# Mutating a nanobody against a beta-lactamase hydrolase-like protein

The target is the beta-lactamase hydrolase-like protein phosphatase-like domain-containing protein from Alphaproteobacteria.

Target sequence: MSIRQLTPEFFVAGQITPEDVPALKEHGFASLICNRPDGEEPGQPTVAEVTKAAEEIGLELVFIPVDHSSDLHEAATRTADALKHLPSPVLAYCRSGARSTTLFQAAQSIQT

Starting nanobody, numbered sequentially rather than by an antibody scheme: QVQLVESGGGMVQPGGSLRLSCAASGFNFLYFYMSWVRRAPGKGPEWVSYINGVGNLIDYADSVKGRFTISRDNAKNTLYLQMNSLKPEDTALYYCARSLEVDDLDDFDIWGQGTQVTVSS

The two are predicted to dock like this:
Amino acid sequence: MSIRQLTPEFFVAGQITPEDVPALKEHGFASLICNRPDGEEPGQPTVAEVTKAAEEIGLELVFIPVDHSSDLHEAATRTADALKHLPSPVLAYCRSGARSTTLFQAAQSIQT
Amino acid sequence: QVQLVESGGGMVQPGGSLRLSCAASGFNFLYFYMSWVRRAPGKGPEWVSYINGVGNLIDYADSVKGRFTISRDNAKNTLYLQMNSLKPEDTALYYCARSLEVDDLDDFDIWGQGTQVTVSS
Repeated sequence: MSIRQLTPEFFVAGQITPEDVPALKEHGFASLICNRPDGEEPGQPTVAEVTKAAEEIGLELVFIPVDHSSDLHEAATRTADALKHLPSPVLAYCRSGARSTTLFQAAQSIQT
Repeated sequence: QVQLVESGGGMVQPGGSLRLSCAASGFNFLYFYMSWVRRAPGKGPEWVSYINGVGNLIDYADSVKGRFTISRDNAKNTLYLQMNSLKPEDTALYYCARSLEVDDLDDFDIWGQGTQVTVSS
């Protein structure tokens, strides 16, 4: 898993596991966004499993899943709304971080 | 209906240039990575380049770096490939494709029909 900084307050990554979550908090992330629908690959951690790990240590996780059939503008709007309330720095993830990057950049346009 | 339509292919001599276009319709173009993929005669598909939605993340296959430039015009829903210094090995059917990820060729869910580029003396 590699983490990429988009801004000082927003980062993206590929799939994380429940076992990664304590290290993410120790690194300083205050909240998570999951952009990956469950069931894309065998053995993929579910959002419920990652959410449980996050909640056990006080990290908030918001689920905004996207795939090729999704209303991407609606997902970007939900992302913009979540960013008004989520404590930063935020780590968003999908399979590789690419979907998370797209949603953040679109959310930034909506907020202007 | 989601659609990608390539144009701009043709015959050109080695060292020449061509500009390919890909017109997108039926979806929100800004939200998708766009790629060029080519298929040479008798060969499998080869990824050429991608560009993200806003146009600030771009990459190229080593075989075309410095010769090809990918770009997009989001106001016109159009993807471009400027091909300079063309070589015979660039002869291929060129496709545009969209995706939300860019890790491999299976990421592309919609492809155009392709436009033929032929580089020969």

All complexes here are computer models, so the binding outcomes drawn from them are predictions, not measurements.

## Design 1

Problem: What does N56D, which puts a negative charge in the binder's CDR2, do to the starting design?

Solution: Predicted affinity is higher, and this becomes the running best. Asn56 only grazes the target's Gln105, whereas Asp56 forms a hydrogen bond with it. The similarly sized carboxylate is probably a better acceptor for the glutamine's amide.

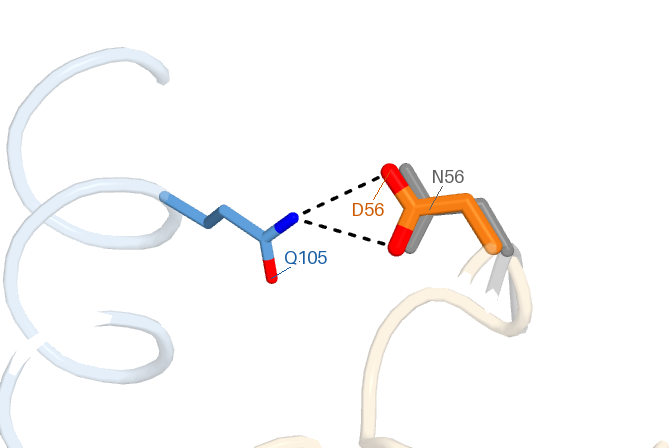
N56D beside target Gln105, with the old side chain gray, the new one orange and the target blue. Here and below, any dashes link polar atoms that lie close in one sampled model; the text follows the consensus of the predictions, so the two can differ.

## Design 2

Problem: How does an aromatic ring fare at the same position, with D56Y?

Solution: It greatly underperforms the running best in silico, so Asp56 stays. Tyr56 still hydrogen-bonds to the target's Gln105 and also rests against it, so lost contact is not the explanation. The site may prefer a small, charged partner.

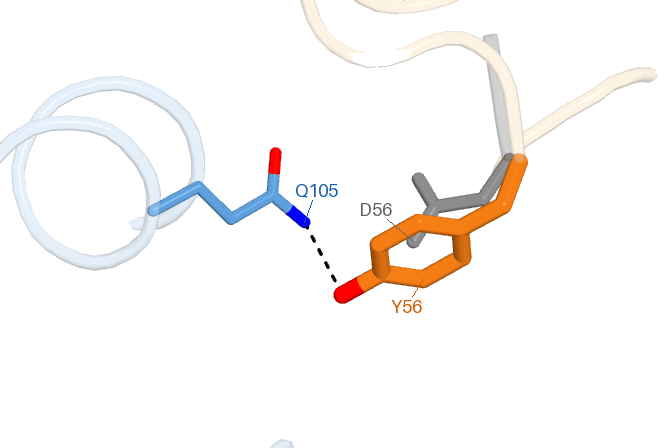
D56Y next to target Gln105.

## Design 3

Problem: What follows from D109T in the binder's CDR3?

Solution: The mutation is predicted to be severely damaging and is dropped. Asp109 lies against the target's His68, but with threonine the nanobody cannot be placed reliably. An acid may complement the histidine in a way that a neutral, branched side chain cannot.

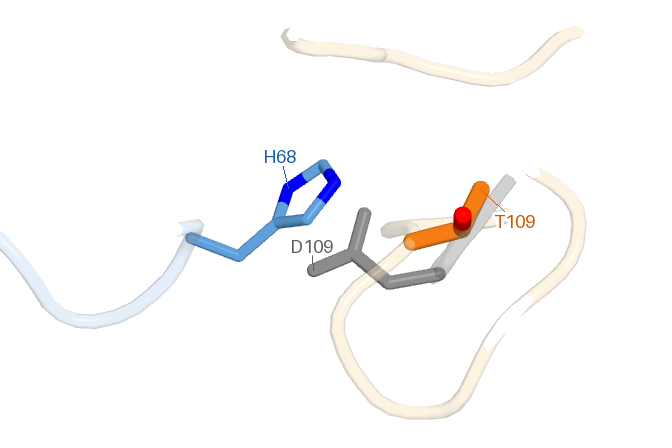
D109T with target His68.

## Design 4

Problem: What if Y33I in CDR1 is paired with D109S in CDR3?

Solution: By the model, this design is much less likely to bind than the running best. Tyr33 ordinarily meets the target's Ala98, and Asp109 its His68. Without the ring and the acid, no dependable binding arrangement emerges, and either loss could be responsible.

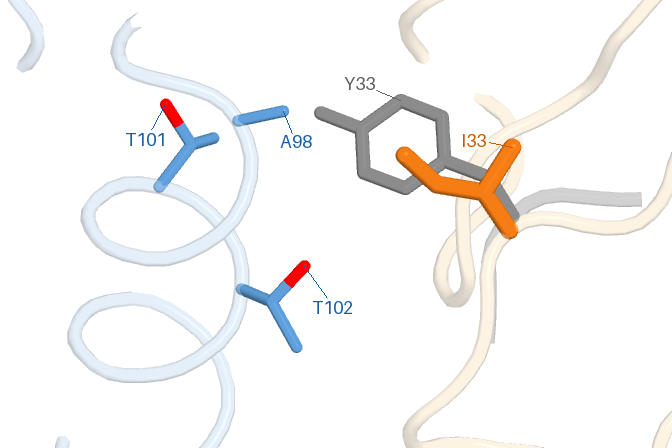
Y33I near target Ala98, Thr101 and Thr102.

## Design 5

Problem: How do F32W in CDR1 and D106S in CDR3 compare with the running best?

Solution: The pair is predicted to be advantageous, and both mutations carry forward. Phe32 touches the target's Leu72, while the larger Trp32 reaches its His68 as well. Binder residue 106 makes no lasting contact in either form. The broader ring is the likelier source of the gain, though it is not tested alone.

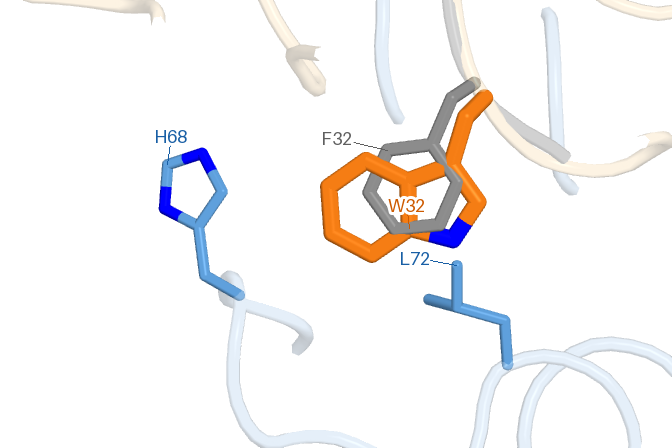
F32W beside target His68 and Leu72.

## Design 6

Problem: What happens when CDR1 receives N28H and Y31T?

Solution: Predicted affinity is far lower, and neither is kept. Asn28 has no stable target contact, but Tyr31 nestles against the target's Leu72, His73 and Ala106 and hydrogen-bonds to that histidine. The variant's placement is uncertain, plausibly because threonine is too short to span this patch.

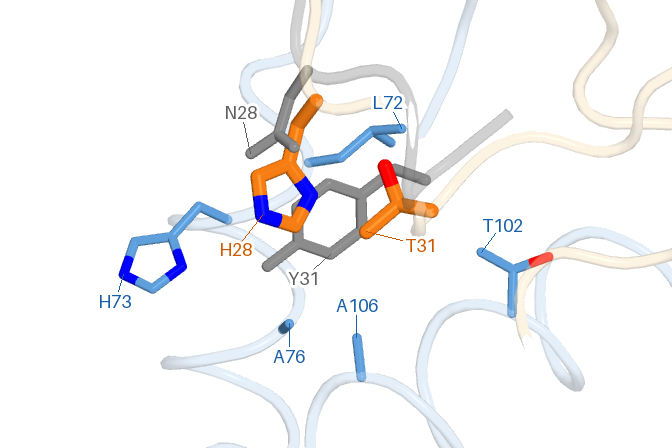
Y31T and N28H with target residues including Leu72, His73 and Ala106.

## Design 7

Problem: What is the effect of Y31P in CDR1 together with the charge reversal D109K in CDR3?

Solution: The design falls far behind the running best in silico. Pro31 retains the target's Leu72 but gives up its His73 and Ala106, while Lys109 still touches target His68. Elsewhere, binder Asp56 loses its hydrogen bond to target Gln105.

There are new contacts too: binder Arg98 and Glu101 hydrogen-bond to the target backbone at His68 and Ser96, respectively, and binder Leu100 meets target Val66. These apparently cannot offset the losses or the reversed charge.

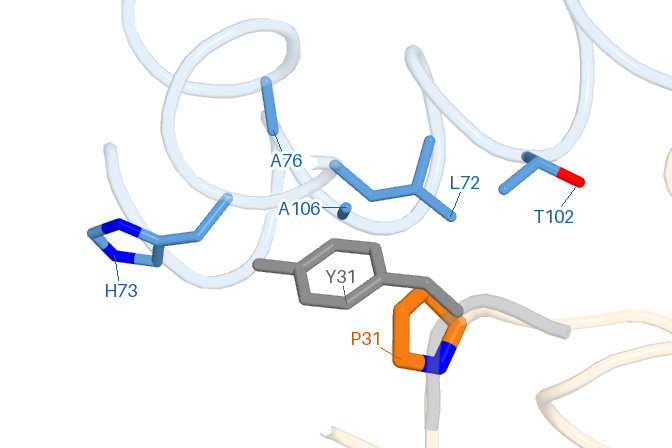
Y31P among target residues including Leu72, His73 and Ala106.

## Design 8

Problem: How does the binder respond to N28L and L30G, both in CDR1?

Solution: It is more likely to bind, by the model, and becomes the running best. Leu28 brushes the target's His73, where Asn28 had no steady partner, and neither Leu30 nor Gly30 holds a target contact. So small a difference hardly explains the gain, although glycine might let the loop settle more comfortably.

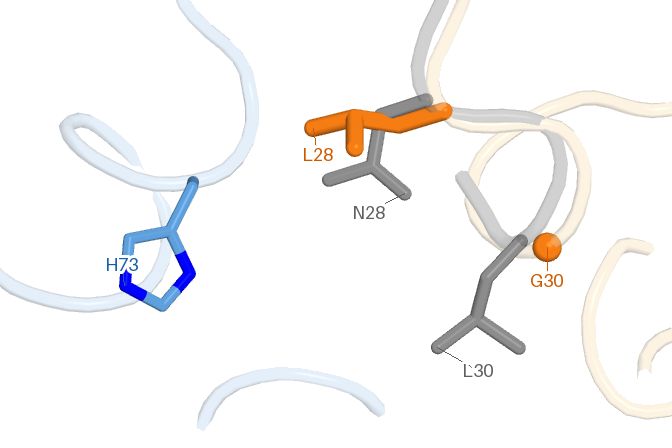
N28L and L30G with target His73.

## Design 9

Problem: What does the more polar side chain of L57H do in CDR2?

Solution: It lowers predicted affinity, so Leu57 remains. Leucine lightly touches the target's Arg4 and Thr101, whereas histidine hydrogen-bonds to that arginine. The new bond may not repay the cost of stripping water from two polar groups.

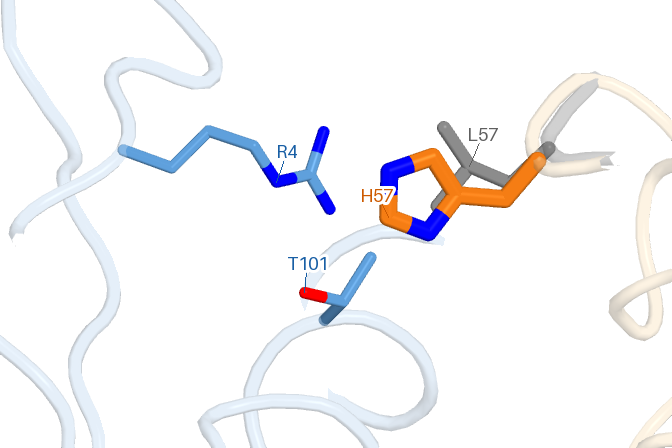
L57H near target Arg4 and Thr101.

## Design 10

Problem: What comes of combining W32F in CDR1 with D56G in CDR2?

Solution: The combination is predicted to be highly damaging and is set aside. Phe32 keeps the target's Leu72 but loses its His68, and Gly56 has no side chain to bond with target Gln105. Two contacts gained earlier vanish together, so their separate costs are unknown.

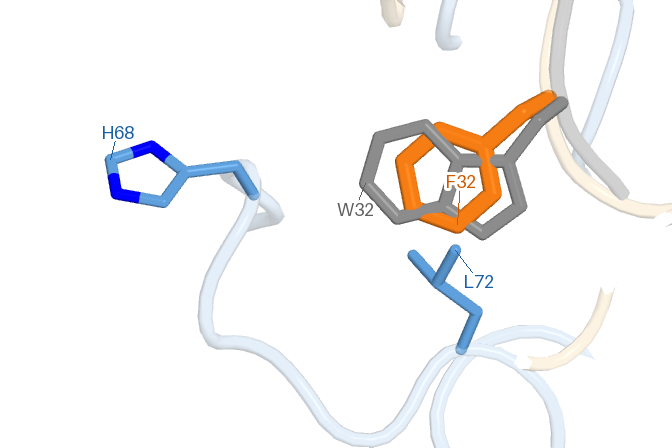
W32F with target His68 and Leu72.

## Design 11

Problem: Where do L28I in CDR1 and S99M in CDR3 leave the design?

Solution: It underperforms the running best in silico. Ile28 sits more fully against the target's His73 than Leu28 does, while Met99 loses serine's faint contact with target His68.

Binder Leu100 and Glu101 gain hydrogen bonds to the target backbone at Arg99 and Arg95, respectively, and binder Val102 meets target Ala98. However, Trp32 lets go of target His68, and Asp56 no longer bonds to target Gln105. The rearrangement seems to cost more than it returns.

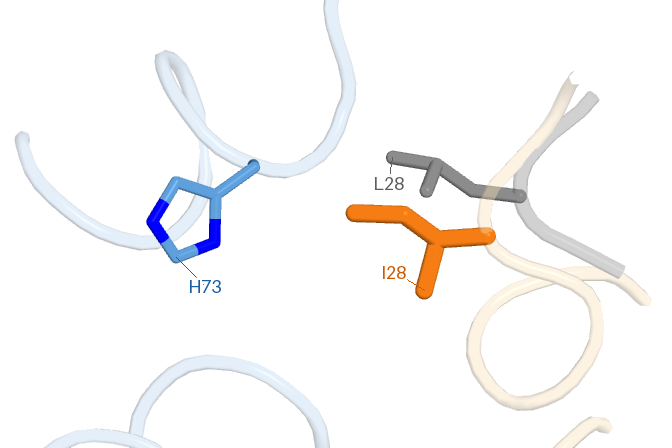
L28I beside target His73.

## Design 12

Problem: What happens when neighboring CDR1 positions take Y31K and W32V?

Solution: Binding becomes much less likely, by the model, and the running best stands. Tyr31 and Trp32 together cover the target's His68, Leu72, His73 and Ala106, and the variant has no trustworthy docked position. A flexible lysine and a small valine probably cannot replace those flat surfaces.

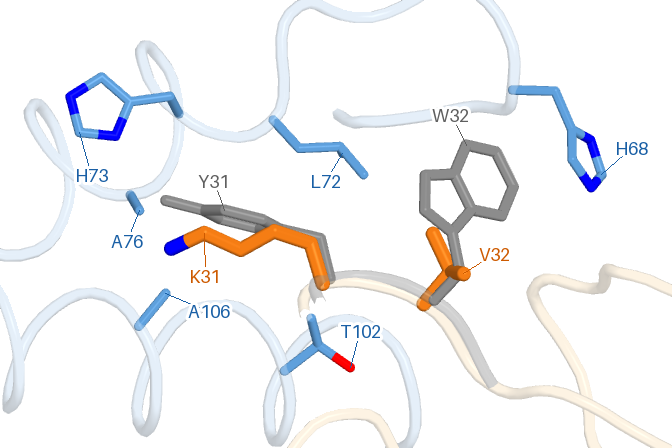
Y31K and W32V laid onto the earlier design's pose, near target His68, Leu72, His73 and Ala106.

## Design 13

Problem: How do Y33H in CDR1 and L100S in CDR3 fare?

Solution: Predicted affinity drops steeply, and both are discarded. In the running best, Tyr33 contacts the target's Ala98, and Leu100 fits against its Asp67, His68 and Arg99. The variant's complex is unresolved, perhaps because smaller, more polar side chains leave gaps at these sites.

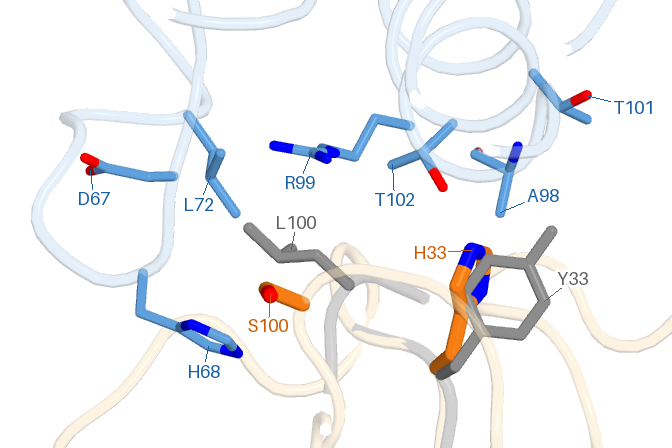
L100S and Y33H laid onto the earlier design's pose, near target Asp67, His68, Ala98 and Arg99.

## Design 14

Problem: What results from exchanging two CDR3 acids for neutral residues, with E101Q and D109L?

Solution: The design trails the running best by a wide margin in silico. Glu101 lies along the target's Arg95 and Arg99, forms a salt bridge with the latter and hydrogen-bonds to target Ser96. Glutamine has a similar shape but cannot form that bridge. The variant finds no convincing fit, though replacing Asp109 beside target His68 could also account for this.

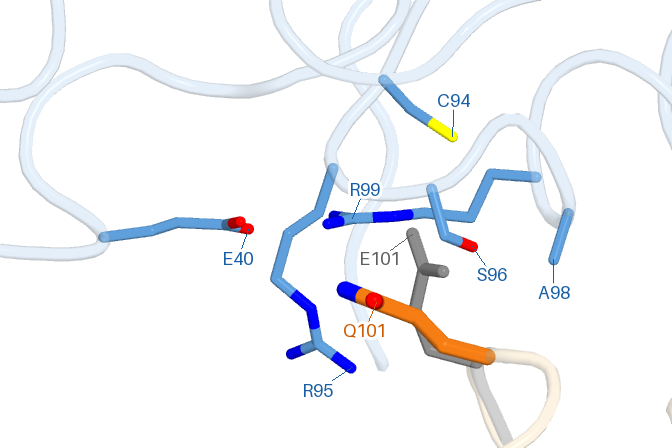
E101Q laid onto the earlier design's pose, near target Arg95, Ser96 and Arg99.

## Design 15

Problem: What does the CDR1 mutation W32S do on its own?

Solution: It is predicted to be very damaging, so Trp32 stays. Tryptophan spans the target's His68 and Leu72, and with serine the model cannot settle on a bound position. This single mutation suggests that the ring is an important anchor.

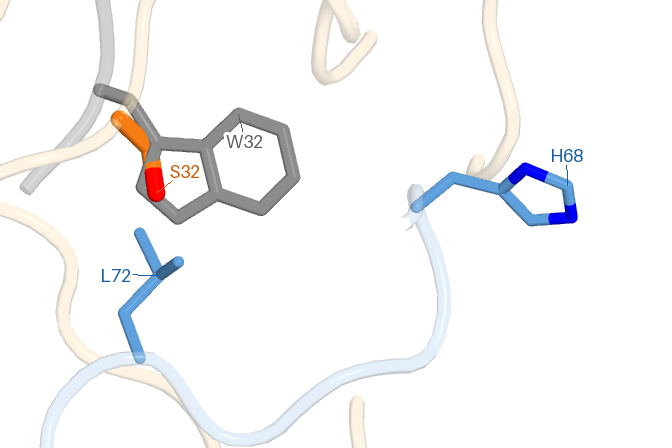
W32S next to target His68 and Leu72.

## Design 16

Problem: What if N52V in CDR2 accompanies E101Y in CDR3?

Solution: The model makes this design far less likely to bind, and neither mutation is retained. Valine cannot reproduce Asn52's hydrogen bond to the target's Gln105, and tyrosine lacks the charge that pairs Glu101 with target Arg99. No reliable complex is predicted, and either loss may contribute.

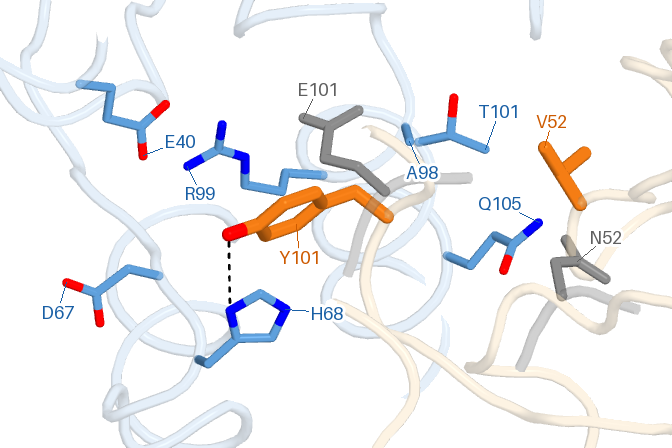
E101Y and N52V with target residues including Arg99 and Gln105.

## Design 17

Problem: How does the aromatic mutation D109Y in CDR3 compare with the running best?

Solution: Its predicted affinity is much lower, so Asp109 remains. Tyr109 only skims the target's His68, which aspartate contacts more fully. Trp32 also loses that histidine, and Tyr31 loses both its contact and its hydrogen bond with target His73.

In exchange, binder Tyr31 bonds to target Ser109, binder Tyr33 meets target Thr101, and binder Arg98 bonds to the backbone of target His68. The bulky ring appears to shift the interface away from a better fit.

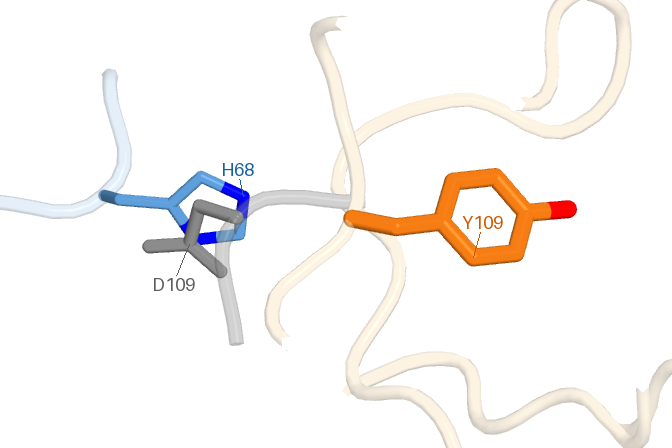
D109Y beside target His68, with the old binder laid onto the new pose.

## Design 18

Problem: What is the effect of a branched side chain in CDR1, with W32T?

Solution: The design heavily underperforms the running best in silico. Without Trp32 against the target's His68 and Leu72, the binder's position is again in doubt. Like serine, threonine is probably too small to cover them.

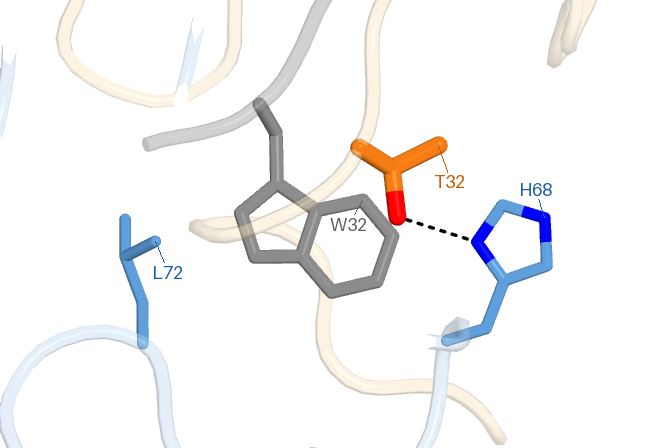
W32T with target His68 and Leu72.

## The overall best and what the target wants

Design 8 is the overall best, carrying N28L, L30G, F32W, N56D and D106S. Its predicted affinity is far higher than that of the starting nanobody, and its interface is modeled with confidence.

Final sequence: QVQLVESGGGMVQPGGSLRLSCAASGFLFGYWYMSWVRRAPGKGPEWVSYINGVGDLIDYADSVKGRFTISRDNAKNTLYLQMNSLKPEDTALYYCARSLEVDDLSDFDIWGQGTQVTVSS

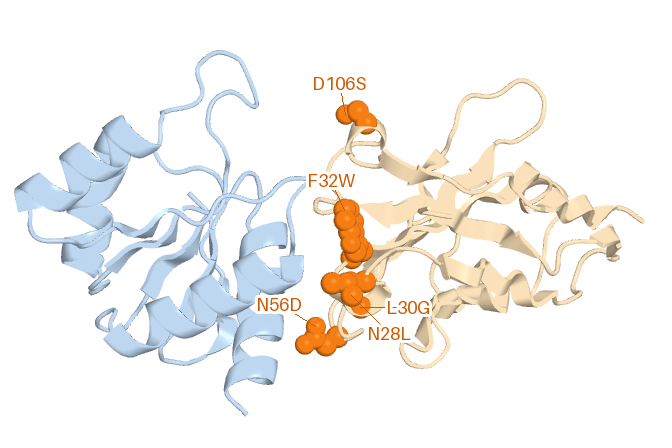
The whole final complex, with the target pale blue, the binder pale orange and side chains that differ from the start as orange spheres.

The predictions favor aromatic CDR1 residues: Tyr31 against the target's Leu72, His73 and Ala106, Trp32 across its His68 and Leu72, and Tyr33 on its Ala98. The evidence is clearest at position 32, since the other two change only in paired mutations.

In CDR2, they favor compact hydrogen-bonding partners for the target's Gln105, especially Asp56, with Asn52 also bonding and Val54 adding nonpolar contact. Leucine is preferred to histidine at binder position 57.

In CDR3, they favor acids around a hydrophobic Leu100. Glu101 pairs with the target's Arg99, while Asp103 and Asp107, neither of them varied, pair with its Arg95. Beside target His68, Asp109 is strongly preferred to threonine or tyrosine.

The changes to avoid, by the model, are shrinking the CDR1 rings, putting tyrosine at binder position 56 or 109, and probably removing the bulk of Leu100 or the charge of Glu101. Preserving these contacts is favored over collecting extra hydrogen bonds elsewhere.